# Designing a minibinder against a Flavobacteriaceae plasmid stabilization protein

Our target is a plasmid stabilization system protein from Flavobacteriaceae, or possibly one domain of it: MEIIWTRSARLTYIEVLENLKKRWTKKEMKNFNNLTNQLLEKIKNKQVTHPFANDKIGIRKGIVHKNVSLFYQEDRVNNKIYLVTFFNNRMNPKSLKKLLK

Our starting design is a 71-residue minibinder: MSERAKRNKKELKKLVKEYKELKRAGASKSALKRQRKKVRQALVNFQESKNFAIDPEVIDYQADLLLMEDD

Predicted structure:
């Protein structure tokens, strides 16, 4: 099972981190990165199954950190997991709604 | 985690430690740049050994996070 970074996931990951940087210490930033990697490992190894955020297109929602979610999609046919977007709940939810249509 | 991934993680930690030692010793910008390149490659190796596809911009961001000094 392979973890794939989509363009949206890359851009939103960096955007979330840059926004958090305004309020977080360097230690908290490093911890967030560790939590992200731990969650990705659990998803890849099927150690967790998150609920669907949109079951019509197969998007699931996992929690990386308080107020930060990861949306992802499993492609079982090709043994891939696509990271779709990272979202901080304190950011504009309108962009999230557009993603989950 | 596989034995390959464990070895790559250990190598990454070693290279990060060496970068911080160089920085504390006042090493040149070019020496630090060369060491960062080694850290970046070790991070790539670690992520690949876990079967993660590499995104160059995410890798660069994560490498810089690993190398940040705590205040």

The target's site combines a strand, Glu2 to Trp5, with helical surfaces running from Arg10 to Glu18 and from Lys26 to Lys44. A binder loop pairs with the strand, while the binder's third helix and acidic tail lie along the helices. Every structure and binding change here is a computational prediction, not an observation.

Each candidate makes one substitution in the current lead, our best design so far.

## A53F

Binder Ala53 sits in the loop, pairing backbones with target Ile3 and resting against Ile4. The A53F complex is predicted to hold together far less tightly than the starting one. No reliable pose emerges; perhaps a ring is too bulky this close to the strand.

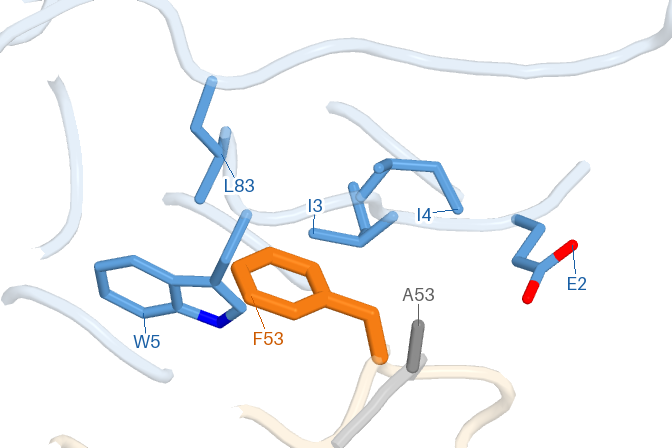
A53F overlaid on the earlier pose near target Glu2 to Trp5, with the old side chain gray, the new one orange and target residues blue. Each close-up shows one of several predicted models, with close polar atoms joined by dashes; the text counts only contacts that most of the models share.

## M68I

In the binder's tail, Met68 leans on target Lys26, and its backbone hydrogen-bonds to Lys30. If M68I is tested, it should come out behind the current lead. Isoleucine keeps these interactions, but binder Asn51 loses touch with target Met1 and Glu2, and binder Gln62 stops packing against Asn33. The local contacts don't explain the decline.

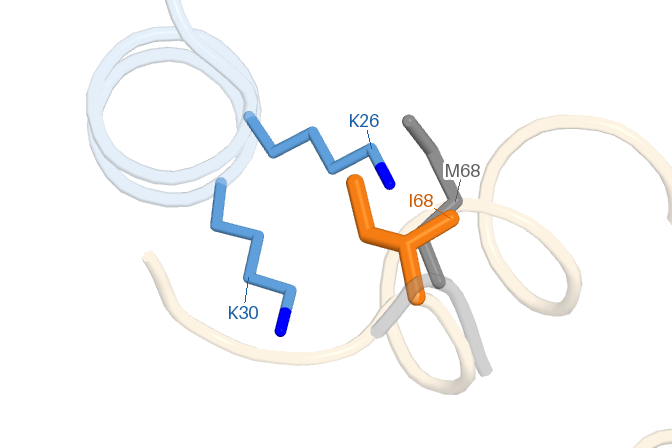
M68I beside target Lys26 and Lys30.

## K50S

Let's talk about K50S. Binder Lys50, in the second helix, lies against target Glu41 and forms a salt bridge with it. The substitution is predicted to hurt binding badly, and the binder's placement becomes uncertain. Serine presumably lacks the reach and charge to engage the glutamate.

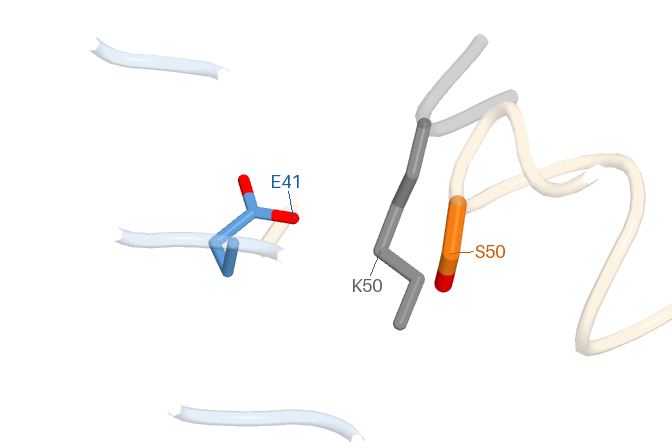
K50S near target Glu41.

## D70G

Asp70, in the binder's tail, makes a salt bridge with target Lys30. D70G is expected to weaken binding sharply. There is no dependable structure to inspect, but glycine removes a charge facing a lysine-rich patch and may also loosen the tail.

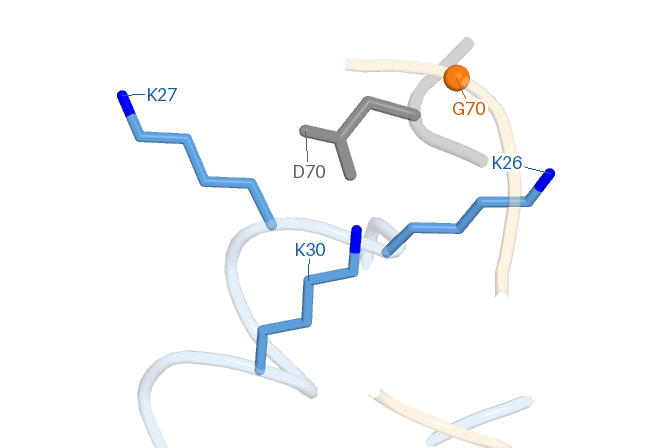
D70G near target Lys26, Lys27 and Lys30.

## A53Y

We return to binder Ala53, lying along target Ile3 and Ile4. Should A53Y be adopted, the model expects the target to be held more weakly. The pose is unresolved, though two unfavorable aromatic replacements suggest that space here is limited.

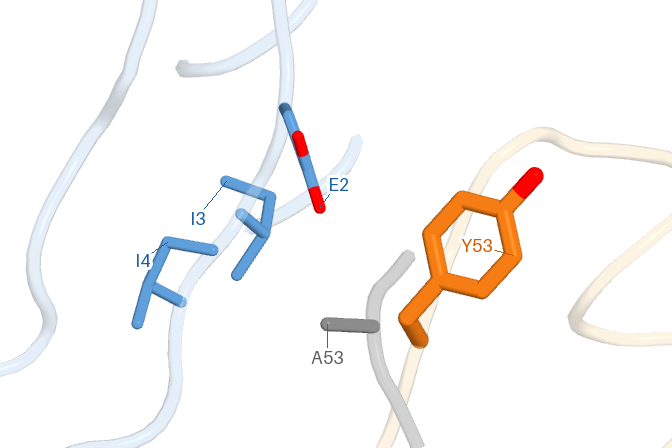
A53Y beside target Glu2, Ile3 and Ile4.

## K50R

Next is binder Lys50 again, the salt-bridge partner of target Glu41. The complex with the K50R variant is predicted to be tighter, and this candidate becomes the current lead.

Arginine keeps the salt bridge, and its backbone now hydrogen-bonds to target Lys44. Its broad guanidinium group may suit this polar surface better. The same Asn51 and Gln62 contacts disappear as with M68I, so their loss alone probably doesn't decide an outcome.

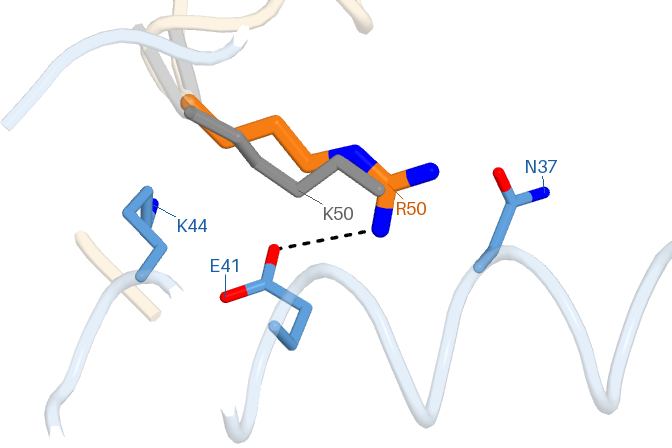
K50R among target Asn37, Glu41 and Lys44.

## M68E

Binder Met68 still rests on target Lys26, with its backbone bonded to Lys30. If M68E is tested, it should fall far behind the current lead, and the model cannot settle on a pose. An acid looks attractive beside lysines, yet both replacements here fare worse, hinting that methionine's flexible, nonpolar chain matters.

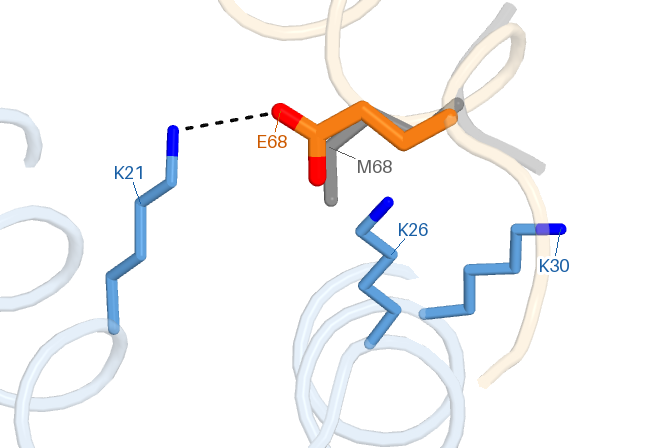
M68E near target Lys21, Lys26 and Lys30.

## A53S

Let's talk about A53S. In the current lead, binder Ala53 touches target Glu2 and Ile4 and pairs backbones with Ile3. The substitution is predicted to help binding, so we carry it forward alongside K50R.

Serine preserves the pairing and the Ile4 contact, and its hydroxyl hydrogen-bonds to the backbone of target Ile3 and Trp5. It seems small enough to fit where rings do not, while satisfying polar groups along the strand.

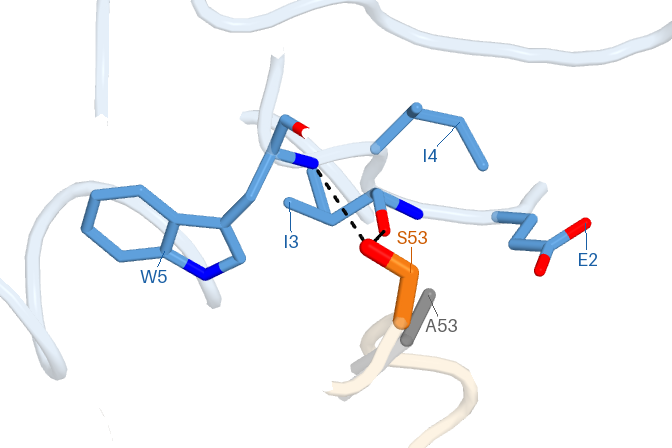
A53S along target Glu2, Ile3, Ile4 and Trp5.

## F52V

Next door in the binder's loop, Phe52 nestles against target Ile3, Leu40 and Lys44. F52V is expected to improve binding, and it joins the current lead.

Valine touches only Ile3. Meanwhile, binder Arg50 gains a hydrogen bond to the backbone of target Asn37, although it also comes near the like-charged Lys44. Removing the ring may let the arginine settle, and a beta-branched residue generally suits an extended backbone.

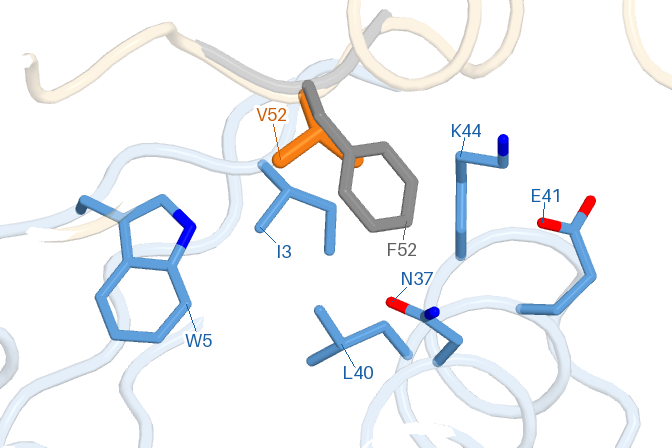
F52V among target Ile3, Trp5, Asn37, Leu40, Glu41 and Lys44.

## N51M

In this lead, binder Asn51 again hydrogen-bonds to the backbone of target Met1 and touches Glu2, besides pairing backbones with Ile3. Should N51M be adopted, the predicted hold on the target will be much weaker. No trustworthy pose results. Methionine lacks the amide that may help secure this end of the strand.

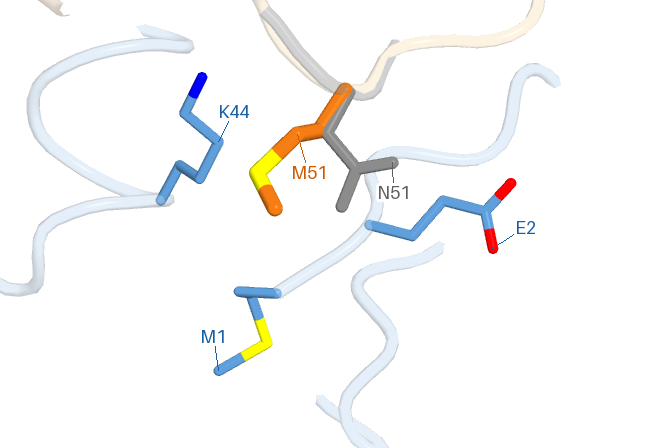
N51M overlaid on the earlier pose near target Met1, Glu2 and Lys44.

## R50V

Binder Arg50 now lies against target Asn37, hydrogen-bonds to its side chain and backbone, and bridges to Glu41, while its own backbone bonds to Lys44. The R50V complex is predicted to be far looser than the current lead's, with no well-defined arrangement. A short, nonpolar side chain probably cannot sustain this network.

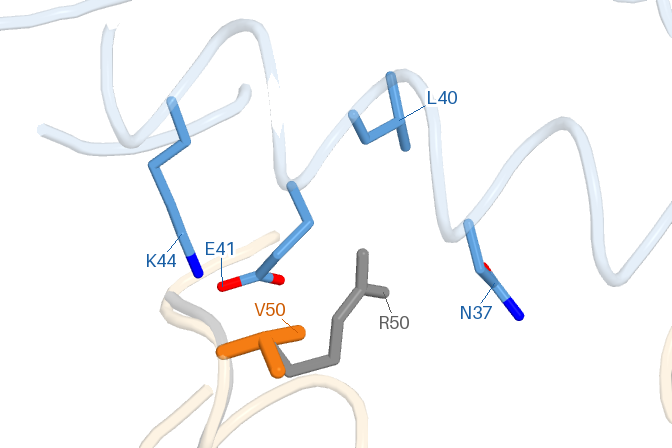
R50V overlaid on the earlier pose near target Asn37, Leu40, Glu41 and Lys44.

## R50K

This candidate restores the original lysine in place of binder Arg50, which spans target Asn37 and Glu41. If R50K is tested, it should come out far behind the current lead.

Lysine supported a pose in the starting design, but alongside Val52 and Ser53 it gives no convincing one. Charge alone is apparently insufficient: with Phe52 gone, the interface may depend more on arginine's hydrogen bonding.

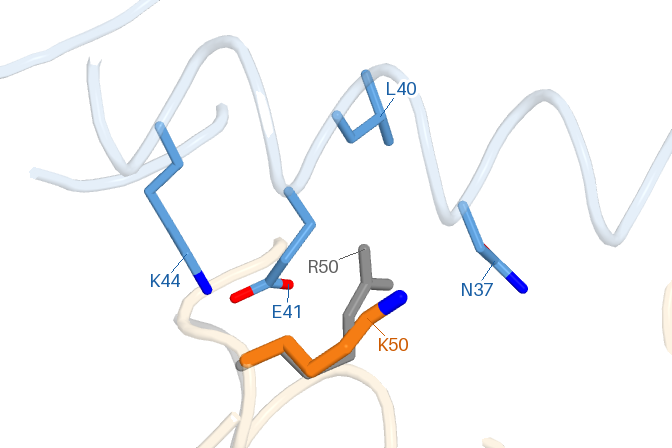
R50K overlaid on the earlier pose near target Asn37, Leu40, Glu41 and Lys44.

## V52I

Let's talk about V52I. Binder Val52 sits against target Ile3. Predicted binding is essentially unchanged, so we keep valine. Isoleucine touches the same residue, and its extra carbon seems to find nothing more to do.

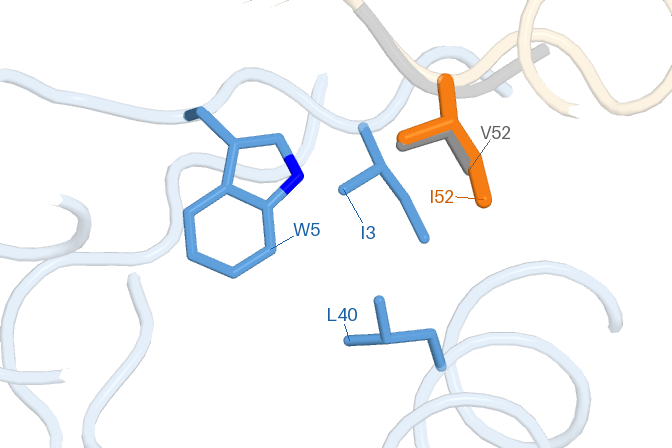
V52I near target Ile3, Trp5 and Leu40.

## Y61R

On the binder's third helix, Tyr61 covers target Ile14, Leu17 and Glu18, and hydrogen-bonds to that glutamate. Y61R is expected to weaken binding greatly, leaving the pose in doubt. Arginine could in principle pair with Glu18, but it is probably a poor cover for the hydrophobic patch.

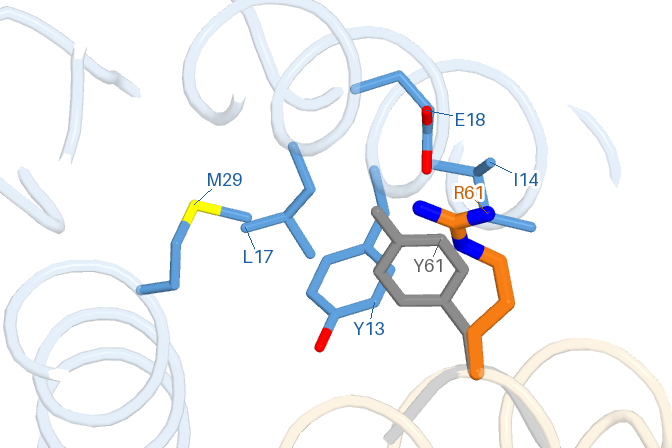
Y61R overlaid on the earlier pose near target Tyr13, Ile14, Leu17, Glu18 and Met29.

## Y61S

We stay with binder Tyr61, its ring on target Ile14 and Leu17 and its hydroxyl at Glu18. Should Y61S be adopted, the target is predicted to be held far more weakly. No credible pose appears. Serine offers a hydroxyl without the ring's reach or surface, so both replacements point to the ring's importance.

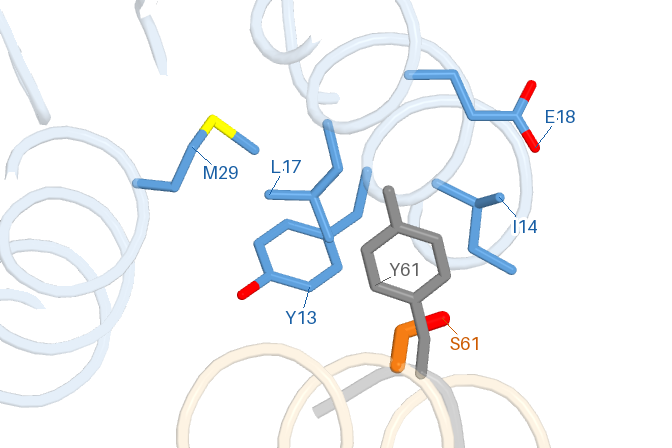
Y61S near target Tyr13, Ile14, Leu17, Glu18 and Met29.

## L66Q

Leu66, also on the binder's third helix, only grazes target Lys30. The L66Q complex is predicted to be about as tight as the current lead's, so leucine stays. Glutamine brushes Lys30 and Asn33, and binder Arg50 gains packing against Glu41. The position is probably too peripheral to matter much.

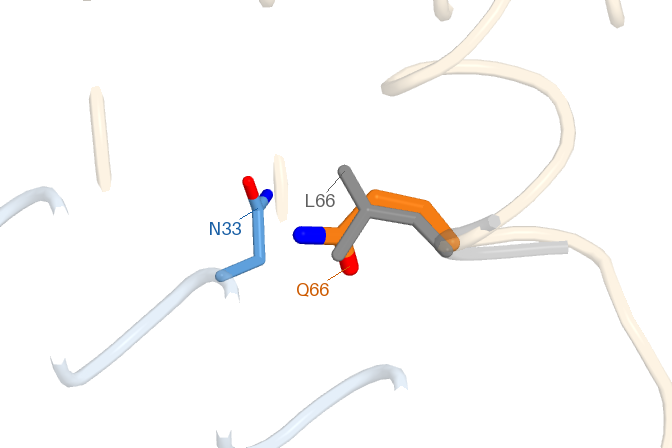
L66Q near target Asn33.

## D55E

Asp55, in the binder's loop, tucks against target Trp5 and Arg10 and forms a salt bridge with the arginine. If D55E is tested, it should trail the current lead by a wide margin. The model finds no secure placement. The charge is unchanged, so the extra methylene may misplace the carboxylate or crowd the loop.

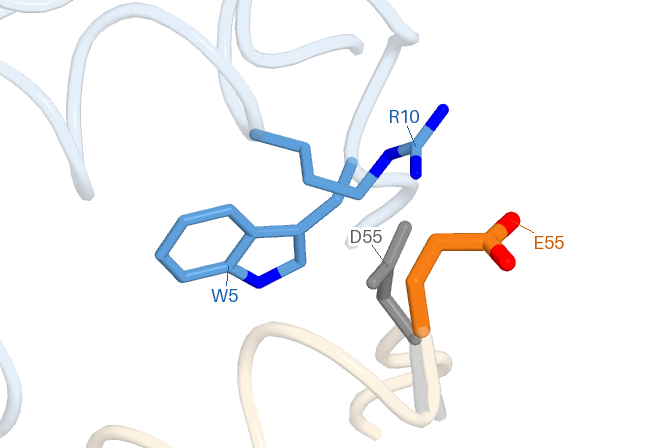
D55E beside target Trp5 and Arg10.

## What this target wants from a binder

The best design overall is K50R/F52V/A53S: MSERAKRNKKELKKLVKEYKELKRAGASKSALKRQRKKVRQALVNFQESRNVSIDPEVIDYQADLLLMEDD

It is predicted to bind far better than the starting design, with a confidently modelled interface.

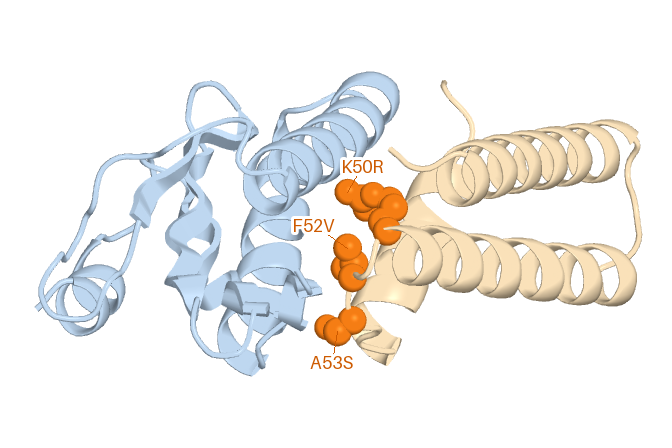
The whole final complex, with the target pale blue, the binder pale orange and the side chains that differ from the start as orange spheres.

Along the target's strand, the predictions favor a binder loop that pairs backbones with Ile3, using asparagine at 51, valine or isoleucine at 52, and a small hydrogen-bonding serine at 53. Just before that loop, they favor arginine at 50, reaching target Asn37 and Glu41.

Across the target's helices, they favor a short acid at binder position 55 for Arg10 and tyrosine at 61 for Ile14, Leu17 and Glu18. In the tail, they favor methionine at 68 against target Lys26 and aspartate at 70 facing Lys30. Binder Glu57, Val58, Gln62, Leu65, Glu69 and Asp71 also contact the target, though no candidate probes them, and position 66 tolerates glutamine.

The predictions argue against rings at 53, short uncharged residues at 50, and giving up the amide at 51, the ring at 61 or the acid at 70. They also warn against choosing by charge alone: R50K and D55E preserve it, M68E seems to complement the target, and all are predicted to bind far more weakly.